A binder for this site has to cover exposed nonpolar side chains while accommodating the amides and positively charged arginines beside them. Burying a greasy surface is usually favorable, but a polar group stripped of its water needs a new partner. The target is a methylated-DNA--protein-cysteine methyltransferase from the Terrabacteria group.

Target sequence: MDGAGFQGRVAAAVAAIPPGTVSTYGEVAVEAGFTTGASRAVGNVLQRVEGLPWWRVVTASGRLVPGLEERHAQLLRAEGVALSAGRVGLPGARRPASSARPPAGEHR

The starting design is a 66-residue minibinder: SIASMTRAQKLKQMEALRAILEFEQQEINRLSRKSPGDKKAQREKRQYKKDFAEYKREFMALKAAL

On the target, F6, Q7, R40, A41, N44, V45 and R48 lie in helices, while F34, T35, G37 and A38 lie in loops. The binder meets this surface with two helices. Each candidate is compared with the template, meaning the best design so far. However plausible they look, the structures and outcomes here are all computed, not measured.

## Candidate 1: F23S

Serine replaces F23 in the binder's first helix, where the ring rests against target F6, Q7, N44 and V45. By the model's reckoning, the F23S variant is a far weaker binder than the template. It cannot be placed reliably on the target, probably because a small polar side chain cannot stand in for the nonpolar ring.

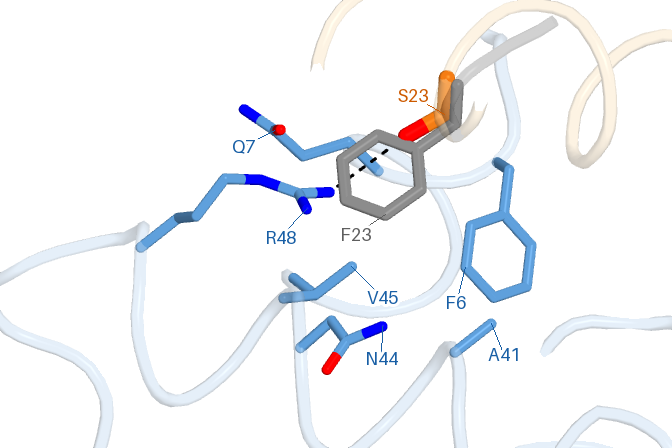
F23S, with the old side chain in gray, the new one in orange, and target F6, Q7, A41, N44, V45 and R48 in blue. Dashes in these pictures mark polar contacts in a single prediction; a bond that most other predictions lack is treated as absent in the text.

## Candidate 2: F23Y

Tyrosine adds a hydroxyl to the same binder ring, amid target F6, Q7, N44 and V45. Against the target, F23Y is predicted to make for a much worse binder. No dependable arrangement of the complex emerges. The hydroxyl may crowd the site or be buried without a partner, so aromatic character alone seems insufficient.

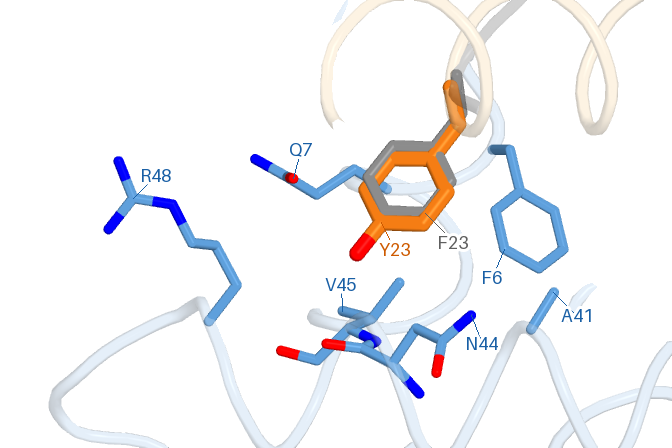
F23Y beside target F6, Q7, A41, N44, V45 and R48.

## Candidate 3: Q13S

This mutation shortens binder Q13, a first-helix residue that only grazes target T35. The Q13S change is computed to be roughly neutral for binding. Serine makes no lasting contact, which suggests that the brush with T35 is worth little. The template keeps Q13.

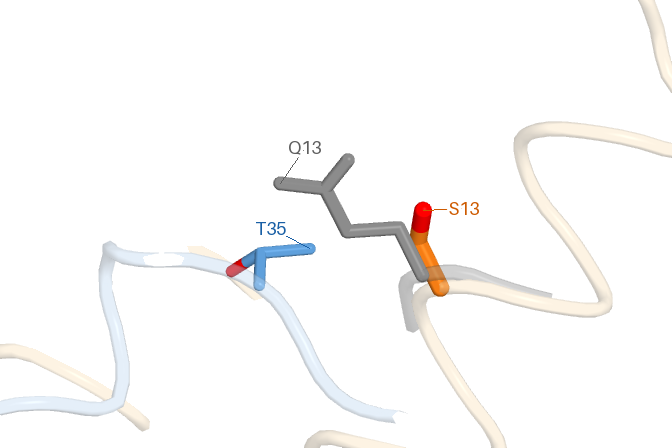
Q13S near target T35.

## Candidate 4: E27P

Proline replaces E27 in the binder's first helix, a glutamate that lies against target R48 and forms a salt bridge with it. Under E27P, predicted binding to the target is far worse. The binder's placement becomes uncertain. Proline removes the charge and also lacks the backbone NH needed for helical hydrogen bonding, and either loss could be responsible.

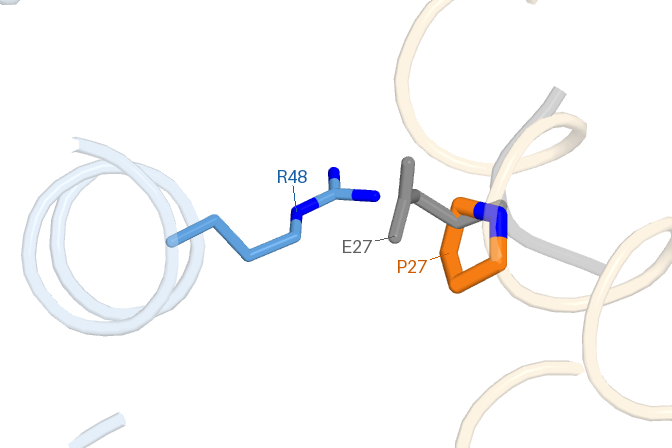
E27P opposite target R48.

## Candidate 5: A16L

Binder A16, in the first helix, touches target F34 and here becomes leucine. The A16L substitution enhances predicted affinity for the target. Leucine meets the same loop residue, and its larger hydrocarbon side chain plausibly covers more of the ring. A16L is carried forward in the template.

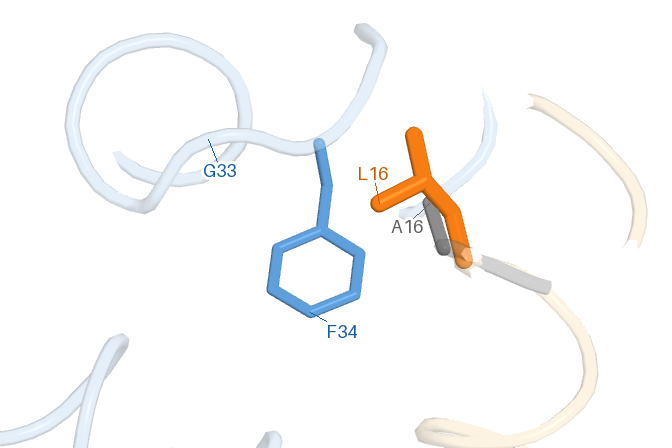
A16L beside target G33 and F34.

## Candidate 6: I20T

One helical turn along, binder I20 nestles against target F6, F34 and A38. Threonine keeps its branching near the backbone but is smaller and polar. The prediction classes I20T as strongly affinity-reducing. There is no trustworthy complex to inspect, but threonine probably fails to reproduce isoleucine's fit among these nonpolar groups.

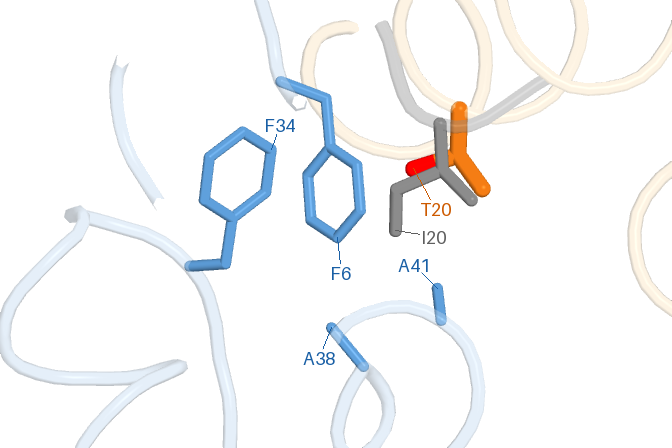
I20T, with the variant laid onto the earlier design's pose, among target F6, F34, A38 and A41.

## Candidate 7: E24Y

Tyrosine replaces E24, which sits in the binder's first helix and hydrogen-bonds to target N44 in the template. By the model's reckoning, the E24Y variant is a stronger binder than the template. Y24 also hydrogen-bonds to N44, and it lies against target A41 as well. The gain likely comes from adding packing while keeping a polar partner for the amide. E24Y joins A16L in the template.

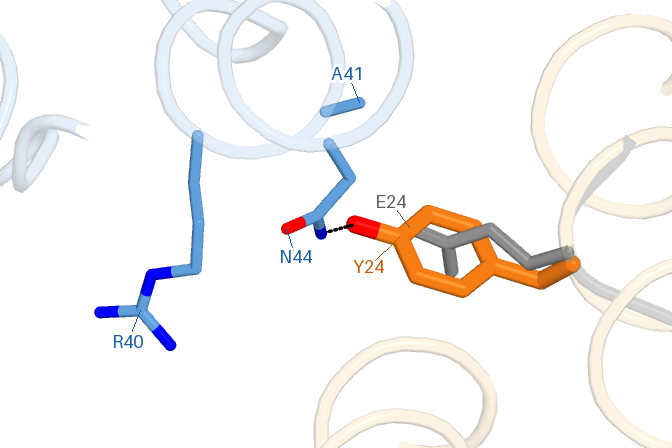
E24Y, with the old binder laid onto the new pose, near target R40, A41 and N44.

## Candidate 8: R30K

Binder R30, in the first helix, lies against target R48 although both are positive. Lysine keeps that charge on a smaller end group. Against the target, R30K is expected to make for an essentially unchanged binder. K30 has no persistent contact, so perhaps lost packing offsets reduced repulsion, or neither matters much. R30 stays.

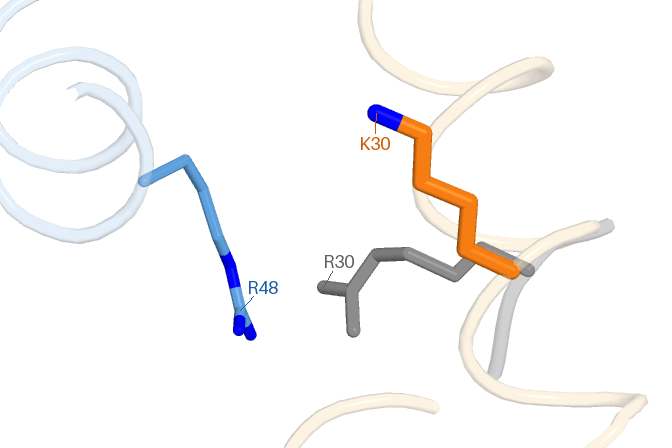
R30K near target R48.

## Candidate 9: F23G

Glycine removes the whole side chain that binder F23 presents to target F6, Q7, N44 and V45. The F23G change is predicted to hurt binding badly. As with serine, no reliable binding arrangement is found. The missing ring is the likely common cause, and glycine may also loosen the helix.

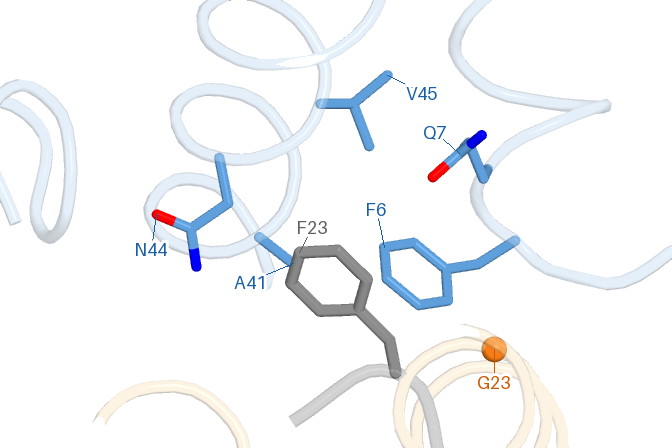
F23G beside target F6, Q7, A41, N44 and V45.

## Candidate 10: F23K

Lysine puts a long, flexible, charged chain where binder F23 meets target F6, Q7, N44 and V45. Under F23K, modelled binding to the target is much worse. The binder sits differently, with K23 against target F34 instead. Together with serine, tyrosine and glycine, this suggests that the original spot needs both the shape and the nonpolar character of phenylalanine.

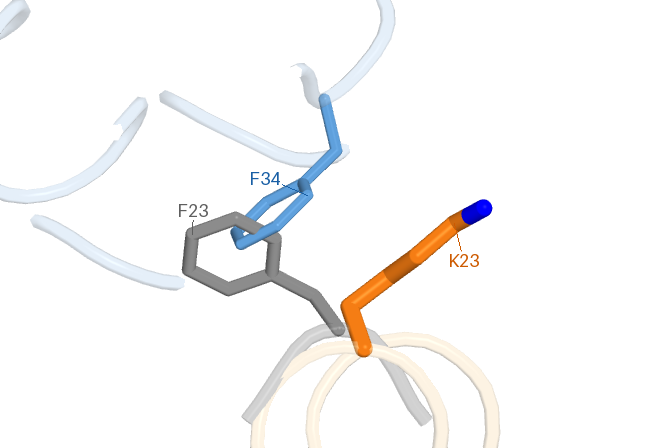
F23K, with the old binder laid onto the new pose, beside target F34.

## Candidate 11: Y24W

Tryptophan replaces binder Y24, which touches target A41 and hydrogen-bonds to target N44. The Y24W substitution sharply reduces computed affinity for the target. The complex is too uncertain for new contacts to be assigned. The fused rings may be too broad for the space, and their NH probably cannot take over the role of tyrosine's hydroxyl.

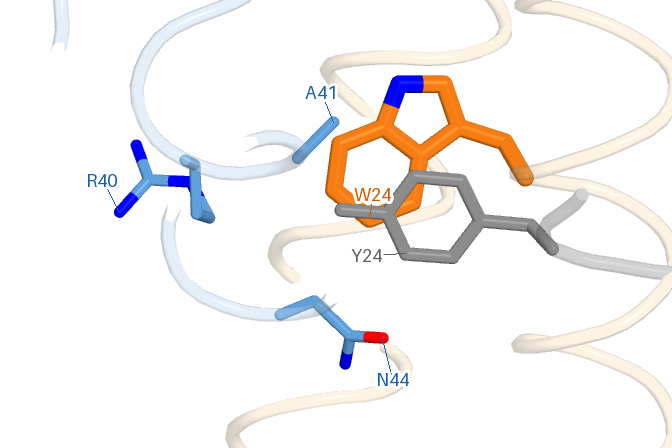
Y24W near target R40, A41 and N44.

## Candidate 12: I20M

Binder I20, in contact with target F6 and F34 in the current template, becomes methionine, which is similar in size and also nonpolar. The I20M mutant is classed as strongly affinity-reducing in the prediction. It finds no convincing placement. Since threonine keeps the branching and methionine the greasiness, the position appears to need the two together.

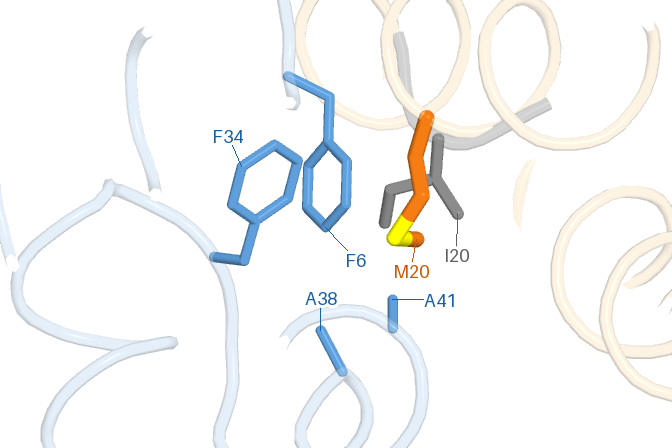
I20M among target F6, F34, A38 and A41.

## Candidate 13: D51M

In the binder's second helix, D51 forms a salt bridge with target R40. Methionine removes its charge and extends its reach. By the model's reckoning, the D51M variant binds more strongly than the template. M51 lies against R40, and binder Y24 gains packing against target N44. An exposed salt bridge often yields little once the cost of shedding water is paid, so the added packing may outweigh its loss. The template now carries A16L/E24Y/D51M.

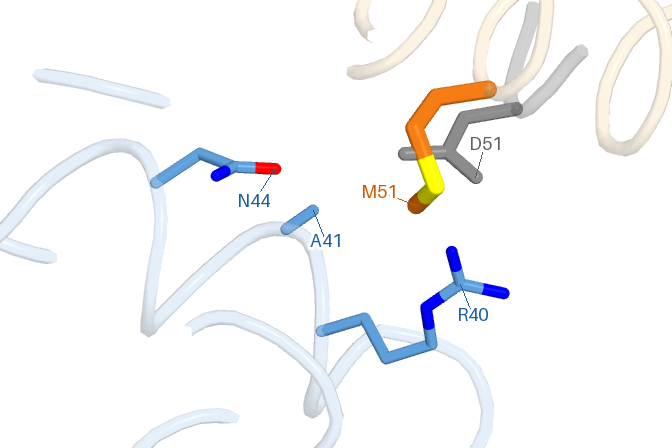
D51M beside target R40, A41 and N44.

## Candidate 14: Q26M

Methionine replaces binder Q26, a first-helix residue with no consistent partner on the target. Q26M makes for a binder of about the same predicted strength. M26 finds no regular partner either, so the extra nonpolar surface presumably goes unused. The mutation is not kept.

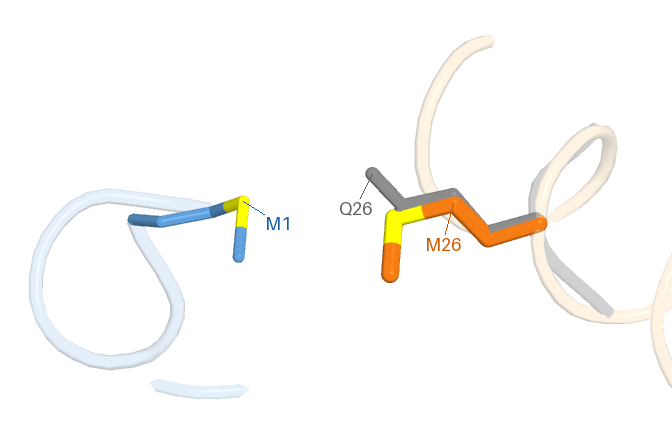
Q26M shown with target M1.

## Candidate 15: Q13H

Histidine introduces a ring at binder Q13, which skims target T35. The Q13H change is close to neutral for modelled binding. H13 touches T35 just as lightly, and with the serine result this points to a peripheral position. Q13 remains in the template.

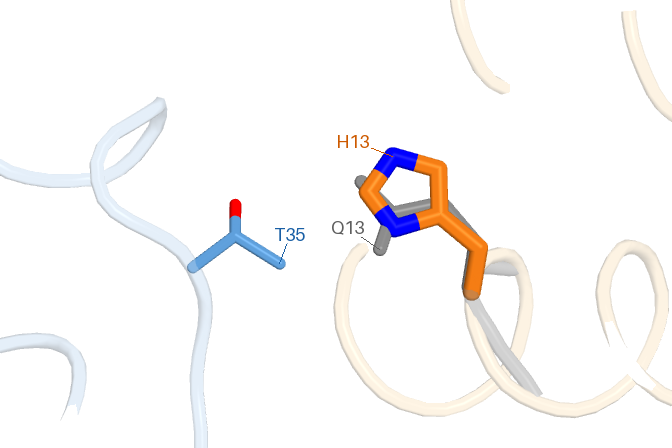
Q13H near target T35.

## Candidate 16: M51F

Phenylalanine replaces binder M51, which rests on target R40. Under M51F, predicted binding to the target is essentially unaffected. F51 also rests on R40, while binder Y55 loses its packing against target A41. Either nonpolar side chain seems able to cover the arginine, and any benefit from the ring may be offset at Y55. The template keeps methionine.

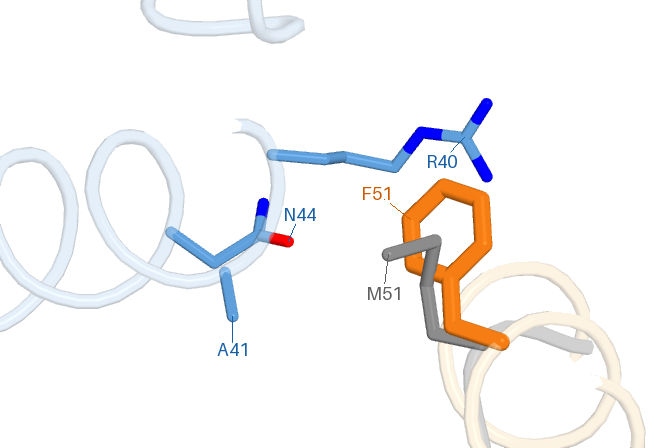
M51F beside target R40, A41 and N44.

## Candidate 17: A19P

Proline replaces A19, which touches target F34 from the binder's first helix. The A19P substitution is about neutral with respect to predicted affinity. P19 keeps that contact and also reaches target F6. Extra packing might balance the strain that proline usually puts on a helix, though the contacts alone do not explain this tolerance. A19 stays.

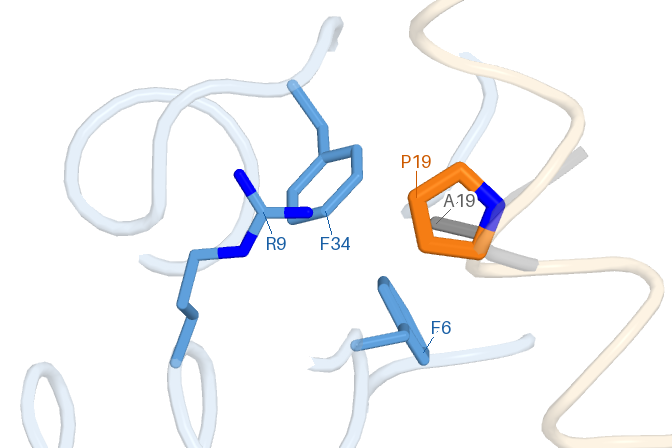
A19P near target F6, R9 and F34.

## The resulting design and what the target wants

The best design overall is A16L/E24Y/D51M, which is predicted to bind far better than the starting design and has a confidently modelled interface.

Its sequence is: SIASMTRAQKLKQMELLRAILEFYQQEINRLSRKSPGDKKAQREKRQYKKMFAEYKREFMALKAAL

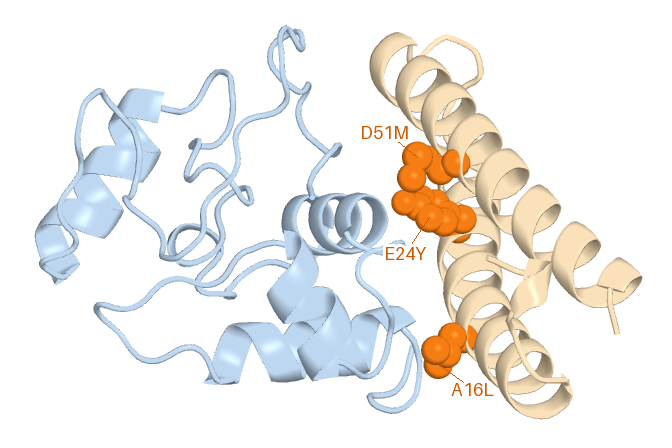
The whole final complex, with the target in pale blue, the binder in pale orange, and the side chains changed by A16L/E24Y/D51M as orange spheres.

The predictions favor a closely fitted nonpolar center on the binder's first helix, with phenylalanine at position 23 against target F6, Q7, N44 and V45, and isoleucine at 20 against target F6 and F34. Beside this center, they prefer leucine to alanine at binder position 16, over target F34. At binder position 24 they favor tyrosine, which combines packing against target A41 and N44 with a hydrogen bond to N44.

The target's arginines are met in different ways. Binder E27 keeps its salt bridge with target R48, although the proline mutation does not isolate the value of that charge. Against target R40, the predictions favor a sizeable nonpolar residue at binder position 51, either methionine or phenylalanine, and in the final design binder E54 supplies a salt bridge to that arginine. Binder Y48 also touches target N44, while binder Y55 meets target A41 and hydrogen-bonds to the backbone of target G37, but the importance of Y48, E54 and Y55 is untested.

Binder positions 13, 19, 26 and 30 tolerate the mutations tried, without predicted gain. The changes to avoid, as modelled, are a small, charged or hydroxyl-bearing residue at 23, threonine or methionine at 20, tryptophan at 24 and proline at 27. Overall, the predictions favor preserving the shapes of I20 and F23 and adding well-fitted packing around them, while leaving the target's polar groups with partners.